# Fitting a nanobody to Niabella acylphosphatase

The surface this nanobody covers on Niabella acylphosphatase spans parts of two helices, a strand and nearby loops. It offers hydrophobic side chains, charged groups and exposed backbone.

Target sequence: MKTKKIVITGKVQGVFFRKSAKEQADIMGILGTAENQSDGSVLIYAAGDEEPLQRFTDWCRKGPANATVTQVEVTDVPETQEYRWFEILG

Starting binder: EVQLVESGGGLVQTGDSLRLSCAASGSSGIFYFMAWFRQAPGKQRELVARVSILDITNYADFAKVRFTISRDTAKQTVYLQMSSLRPEDTAVYYCAVNAGGDLYWGQGTQVTVSS

Modelled complex:
Amino acid sequence: MKTKKIVITGKVQGVFFRKSAKEQADIMGILGTAENQSDGSVLIYAAGDEEPLQRFTDWCRKGPANATVTQVEVTDVPETQEYRWFEILG
Amino acid sequence: EVQLVESGGGLVQTGDSLRLSCAASGSSGIFYFMAWFRQAPGKQRELVARVSILDITNYADFAKVRFTISRDTAKQTVYLQMSSLRPEDTAVYYCAVNAGGDLYWGQGTQVTVSS
Repeated sequence: MKTKKIVITGKVQGVFFRKSAKEQADIMGILGTAENQSDGSVLIYAAGDEEPLQRFTDWCRKGPANATVTQVEVTDVPETQEYRWFEILG
Repeated sequence: EVQLVESGGGLVQTGDSLRLSCAASGSSGIFYFMAWFRQAPGKQRELVARVSILDITNYADFAKVRFTISRDTAKQTVYLQMSSLRPEDTAVYYCAVNAGGDLYWGQGTQVTVSS
């Protein structure tokens, strides 16, 4: 299991990005969190096996139909937390 | 509306095995995942294992070696095979399903492992 920090920039708030990400994560076996940031980006911590996690990351580059993704920054982070599910934070 | 019925809990000895079952009924929707959680007295509910619609499994660290989650899609049933049980596995075990993005919970089945 690996954990990635994913920062998504573009027209990505107010377009159901976090809800769509949760649906994809639930289907792909990805745990973690999604949170809107004050700078307009979406921050996702995603944990899972390598192949599903890559698939989820690739989806983040597209996003839902109403989103316009201009940048996706992906950083591997230490696995320091055991997530119970994929959760949308405030 | 989704209804969940857990079974298979009970009182067992250290080292024993148990198999939990959870049958889901009601909604005709697709289950994105089915899962087992547990809650020991005074602790928060924690993930044990889950299996997604793509058959991708996730296990908590304590469960990786000793527990196996599986599902029977025809019966809409999820199982948890528990082996080498220890007293610290004592908890109420809850079935959970994600139907259409909403999480539904069973009422739980007690597992008690004596030394």

All structures and binding effects here are computed estimates, untested by experiment. Numbering is sequential along each chain, not by an antibody scheme. Each variant is built from and compared with the reference, the best design so far.

## 1. I53V and I56P

Problem: In the binder's CDR2 loop, Ile53 rests on target Ile27, and Ile56 on target Met28, Gly29 and Pro52. Is predicted binding weaker or stronger with I53V and I56P?

Solution: Far weaker, so the start remains the reference. The variant cannot be placed reliably. Lost packing or a backbone constrained by proline may be responsible.

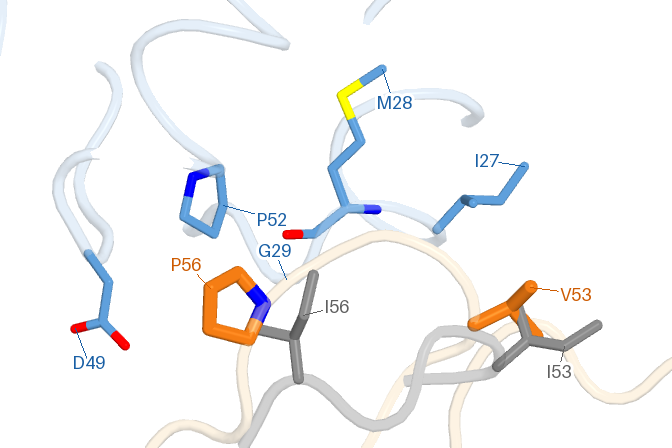
I56P and I53V overlaid on the earlier pose near target Ile27, Met28 and Pro52, with old side chains gray, new ones orange and target residues blue. Each close-up shows one of several predicted models, with close polar atoms joined by dashes; the text follows the consensus of the predictions, so the two can differ.

## 2. F33W and I56Y

Problem: Binder Phe33, in CDR1, touches target Asp26, while binder Ile56 covers target Met28, Gly29 and Pro52. Do F33W and I56Y enhance predicted binding?

Solution: Yes, greatly, and both enter the reference. Trp33 touches and hydrogen-bonds to Asp26. Tyr56 lies against Met28 and Pro52 and hydrogen-bonds to target Glu51 and Arg55. Both rings combine packing with a polar group, which probably helps, though their contributions cannot be separated.

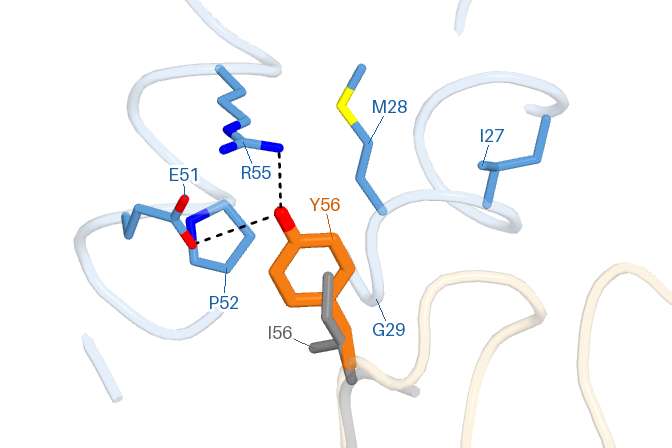
I56Y beside target Met28, Glu51, Pro52 and Arg55.

## 3. R50M

Problem: Binder Arg50, in CDR2, forms a salt bridge with target Asp26 and a hydrogen bond to the target's Ile30 backbone. Would dropping R50M mean missing a better predicted binder?

Solution: Yes, keep it: modeled binding improves, and it joins the reference. Met50 trades those bonds for packing against target Gly29 and Leu31, and binder Asn98 regains a hydrogen bond to Asp26. Burying arginine here may cost more than its salt bridge repays.

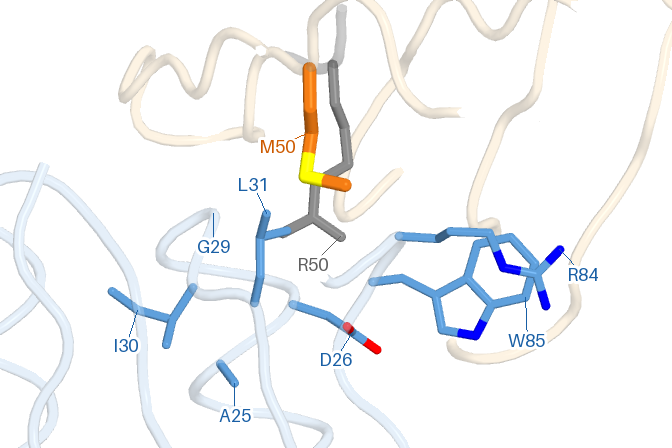
R50M near target Asp26, Gly29, Ile30 and Leu31.

## 4. L54F and N58M

Problem: In CDR2, binder Leu54 touches target Ile27, while binder Asn58 hydrogen-bonds to the target's Gly29 backbone and touches its Leu31. Do L54F and N58M improve or worsen predicted binding?

Solution: They worsen it sharply, and the reference stands. No dependable pose emerges. Methionine cannot replace the amide's hydrogen bonding, and phenylalanine may fit poorly, so either could be at fault.

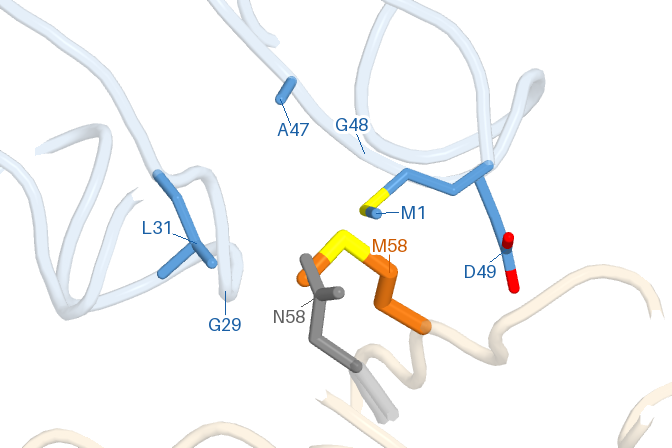
N58M near target Gly29, Leu31 and Asp49.

## 5. W33G, M50L and I53F

Problem: Binder Trp33 bonds to target Asp26, Met50 meets target Gly29 and Leu31, and Ile53 meets target Ile27. Weaker or stronger: modeled binding with W33G, M50L and I53F?

Solution: Much weaker, so none is kept. Gly33 only grazes target Trp85, Leu50 contacts Gly29 and Trp85, and Phe53 stays on Ile27. Losing the tryptophan ring is a plausible cause, but it is not tested alone.

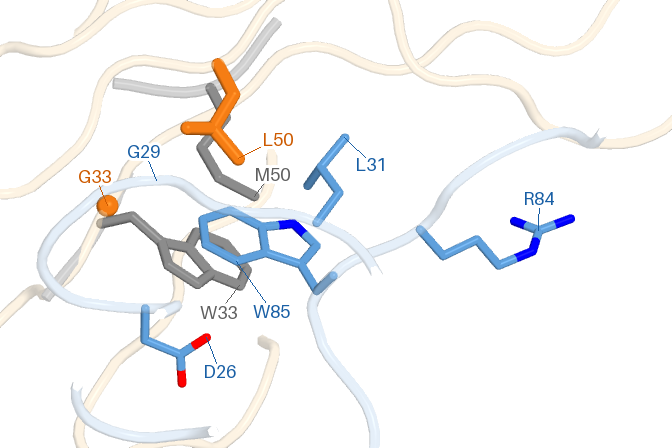
M50L and W33G near target Asp26, Gly29 and Trp85.

## 6. L103P

Problem: Binder Leu103, in CDR3, leans on Trp85 in a target loop. Does L103P enhance predicted binding?

Solution: No, it is essentially unaltered, and the reference stays. Pro103 still meets Trp85, which may be all this position needs. The hydrogen bond from binder Asn98 to target Asp26 disappears without evident cost.

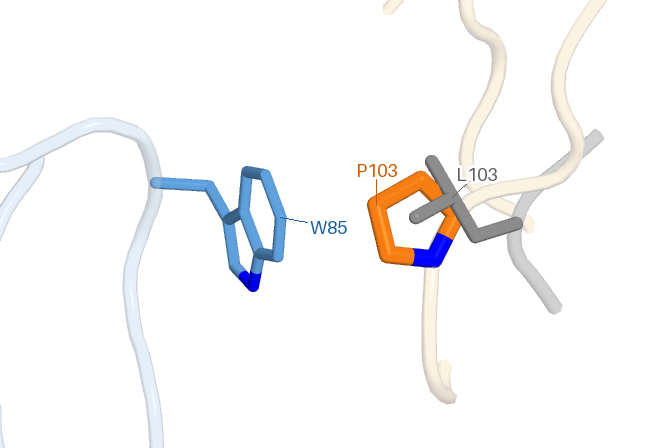
L103P beside target Trp85.

## 7. L103Y

Problem: L103Y replaces the same binder leucine against target Trp85 with an aromatic ring. Would leaving it out mean missing a better predicted binder?

Solution: No, it is expected to bind about the same, so leucine stays. Tyr103 keeps the Trp85 contact and adds a hydrogen bond to target Lys22. That bond may merely replace bonds to water.

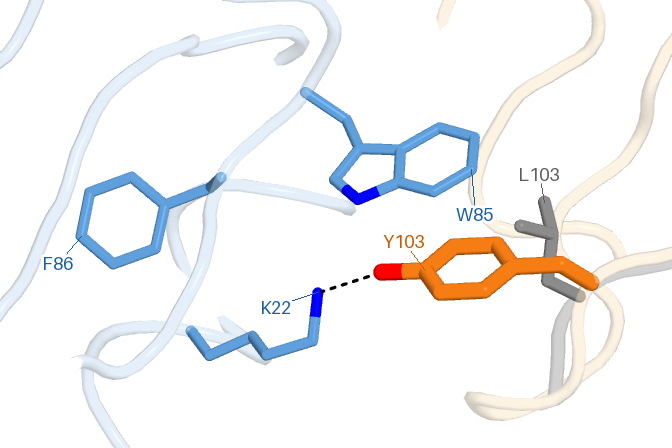
L103Y near target Lys22, Trp85 and Phe86.

## 8. I53L, L54A and Y56F

Problem: Binder Ile53 and Leu54 touch target Ile27. Binder Tyr56 lies on target Met28, Glu51 and Pro52, hydrogen-bonding to Glu51 and Arg55. Do I53L, L54A and Y56F improve or worsen computed binding?

Solution: They worsen it and are set aside. Leu53 and Ala54 both touch Ile27 and form backbone hydrogen bonds with it. Phe56 preserves the packing but lacks the bonding hydroxyl. That loss, or the smaller side chain at 54, may explain the decline.

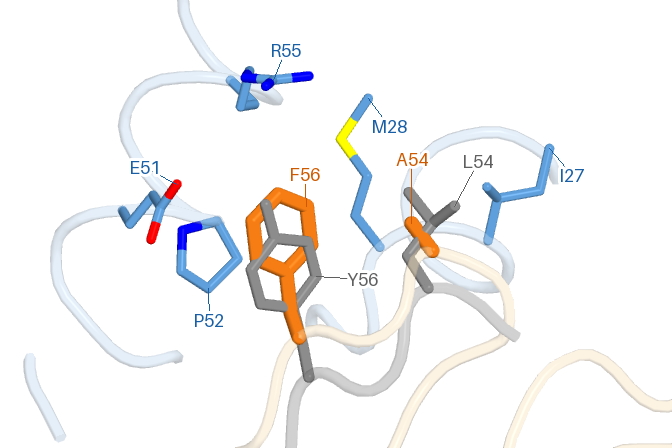
Y56F and L54A near target Ile27, Glu51 and Arg55.

## 9. S52G and Y56Q

Problem: Binder Ser52, in CDR2, bonds to the target's Ile27 backbone and touches its Met28, while binder Tyr56 spans target Met28, Glu51, Pro52 and Arg55. Is predicted binding weaker or stronger with S52G and Y56Q?

Solution: Far weaker, leaving the reference unchanged. The binder's placement is uncertain. Removing both a hydroxyl and a ring may leave CDR2 poorly anchored.

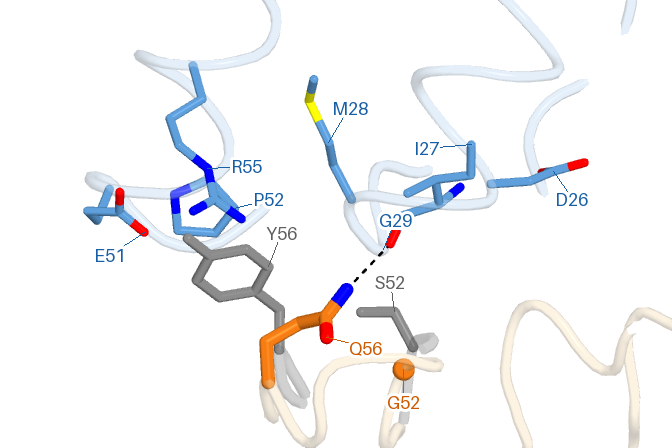
Y56Q and S52G near target Ile27, Met28 and Arg55.

## 10. L54Y

Problem: Binder Leu54 sits against Ile27 on a target helix. Does L54Y enhance modeled binding?

Solution: No, it reduces it greatly, and leucine stays. Tyr54 still touches Ile27, while binder Tyr32 loses its packing and hydrogen bond with target Glu23. The larger ring may disturb the neighboring loops, but the contacts do not clearly explain so large a drop.

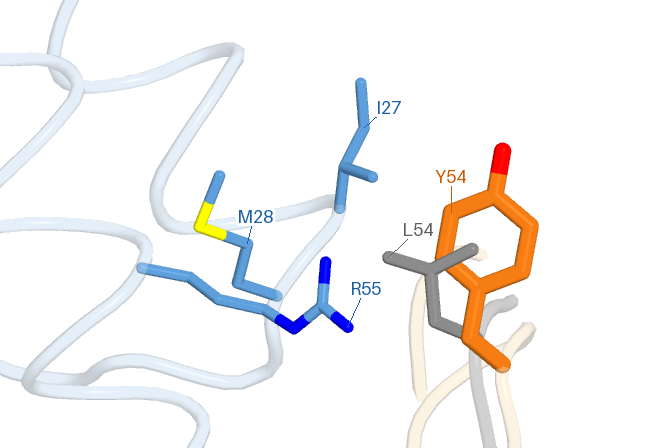
L54Y near target Ile27, Met28 and Arg55.

## 11. M50N, T57I and A99E

Problem: Binder Met50 contacts target Gly29 and Leu31, Thr57 in CDR2 brushes target Asp49, and Ala99 in CDR3 has no lasting partner. Would dropping M50N, T57I and A99E mean missing a better predicted binder?

Solution: Yes, predicted binding improves, and all three enter the reference. Asn50 touches Gly29 and bonds to its backbone, Ile57 only skims the target, and Glu99 finds no steady contact. Binder Trp33 gains packing on Gly29 and Leu31, and binder Asn58 bonds to the target's Met28 backbone. A compact polar residue at 50 may allow a closer fit, though it is not isolated. Binder Tyr32 loses target Glu23 here too, so that contact seems dispensable.

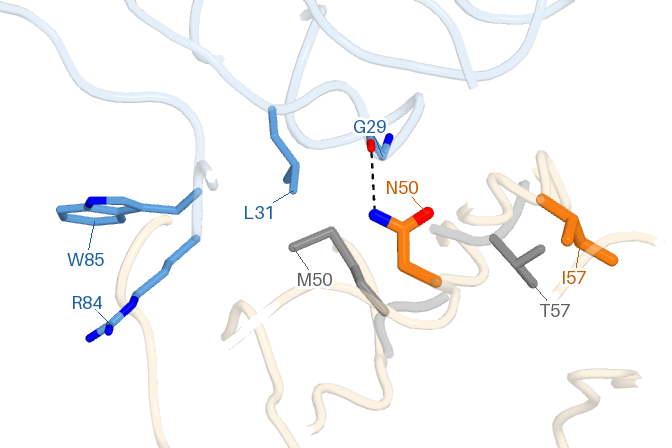
M50N and T57I with target Gly29, Leu31 and Trp85.

## 12. L54Q

Problem: L54Q puts an amide where binder Leu54 meets target Ile27. Does it improve or worsen predicted binding?

Solution: It worsens it severely and is not kept. No reliable pose is found. A polar amide is probably a poor partner for isoleucine's hydrocarbon surface.

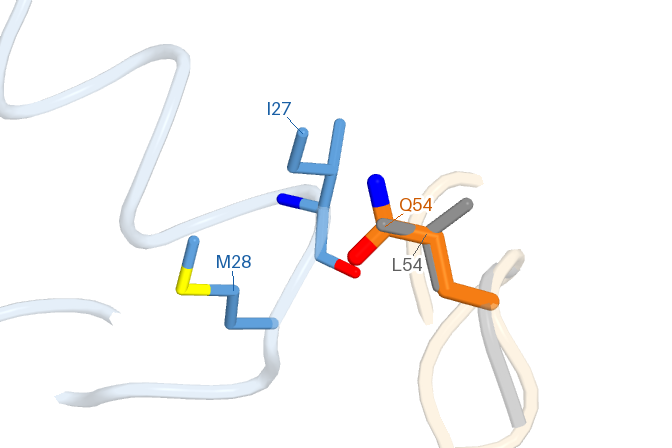
L54Q overlaid on the earlier pose near target Ile27 and Met28.

## 13. Y56E

Problem: Binder Tyr56 nestles among target Met28, Glu51, Pro52 and Arg55, hydrogen-bonding to the arginine. Weaker or stronger: computed binding with Y56E?

Solution: Much weaker, so tyrosine stays. The model gives no trustworthy placement. Glutamate could in principle pair with Arg55, but losing the ring and bringing negative charge near Glu51 likely outweigh that.

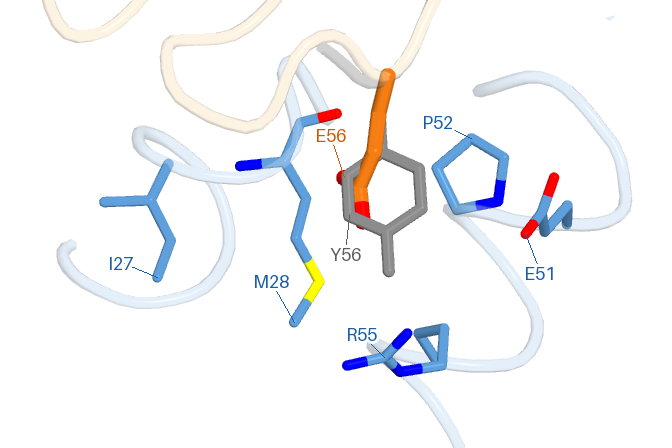
Y56E overlaid on the earlier pose near target Met28, Glu51, Pro52 and Arg55.

## 14. W33Y, S52T and L103I

Problem: Binder Trp33 covers target Asp26, Gly29, Leu31 and Trp85. Binder Ser52 holds target Ile27 and Met28, and binder Leu103 touches target Arg84 and Trp85. Do W33Y, S52T and L103I enhance predicted binding?

Solution: No, they reduce it greatly, and the reference holds. The binder adopts a different pose: Tyr33 moves to the patch around target Met28 and Glu51, Thr52 loses steady contact, and Ile103 meets target Glu23, Gln24 and Ile27. Together, even conservative substitutions can apparently upset a close fit.

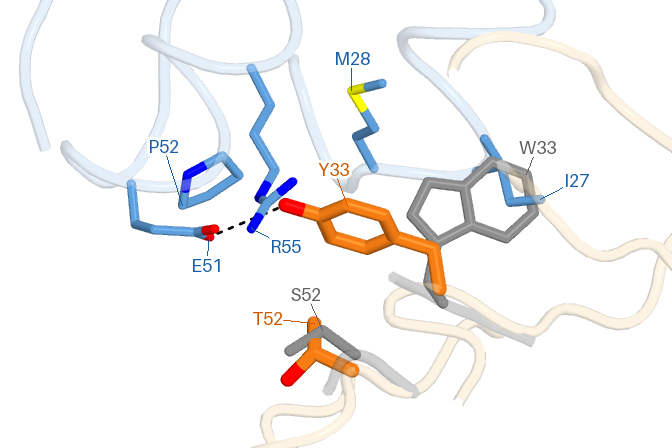
W33Y and S52T near target Ile27, Met28 and Glu51, with the earlier binder laid onto the variant's pose.

## 15. Y32N and I57N

Problem: Binder Tyr32, in CDR1, rests on target Asp26 and Ile27, while binder Ile57 skims target Asp49 and Pro52. Would skipping Y32N and I57N mean missing a better predicted binder?

Solution: No, drop them: expected binding declines. Asn32 keeps both partners, and Asn57 grazes Asp49. Binder Trp33 loses target Leu31, and binder Leu103 loses target Arg84, which suggests a looser fit overall.

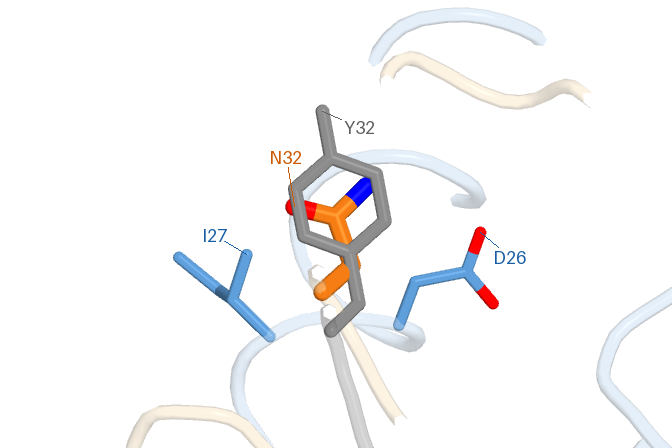
Y32N beside target Asp26 and Ile27.

## 16. N58K

Problem: Binder Asn58 hydrogen-bonds to the target backbone at Met28, Gly29 and Asp49 and touches target Gly48. Does N58K improve or worsen modeled binding?

Solution: It worsens it greatly, so asparagine stays. The pose shifts, Lys58 lies against target Met1 and Leu31, and binder Trp33 loses much of its packing. A long, charged side chain probably cannot reproduce the short amide's backbone bonds.

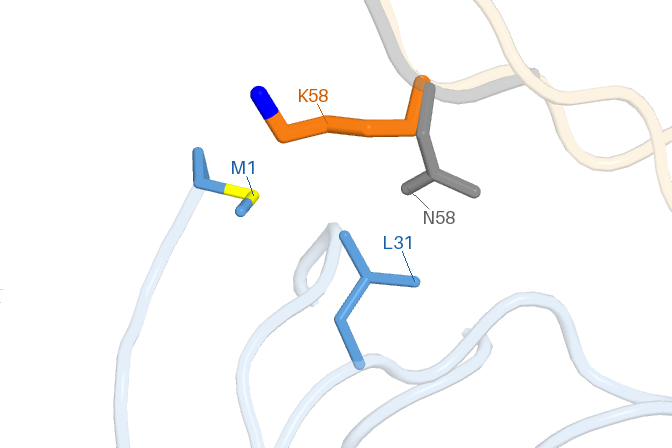
N58K near target Met1 and Leu31, with the earlier binder laid onto the variant's pose.

## What this target wants

The best design is variant 11, which is predicted to bind far better than the start and has a confidently modeled interface. Relative to the start, it carries F33W, R50N, I56Y, T57I and A99E.

Final binder: EVQLVESGGGLVQTGDSLRLSCAASGSSGIFYWMAWFRQAPGKQRELVANVSILDYINYADFAKVRFTISRDTAKQTVYLQMSSLRPEDTAVYYCAVNEGGDLYWGQGTQVTVSS

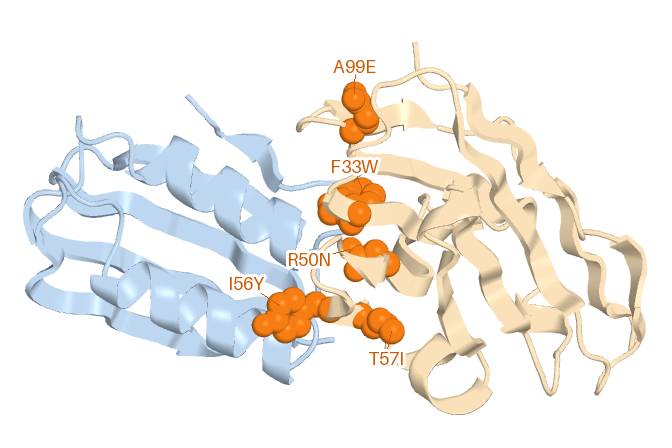
The final complex, with the target pale blue, the binder pale orange and side chains that differ from the start as orange spheres.

The predictions favor a binder that grips the target from Asp26 to Leu31 and reaches the helix bearing Glu51 and Arg55. They prefer aromatic side chains capable of hydrogen bonding at binder positions 33 and 56, where tryptophan and tyrosine improve the design as a pair. Compact polar residues, binder Asn50, Ser52 and Asn58, suit the target's exposed backbone, while binder Tyr32, Ile53 and Leu54 cover target Ile27. Binder position 103 is more tolerant, accepting leucine, proline or tyrosine against target Trp85.

The clearest predicted liabilities in the binder are arginine at 50, tyrosine or glutamine at 54, glutamate at 56 and lysine at 58. At the center of this site, the models favor close packing and neutral hydrogen bonds over charged side chains.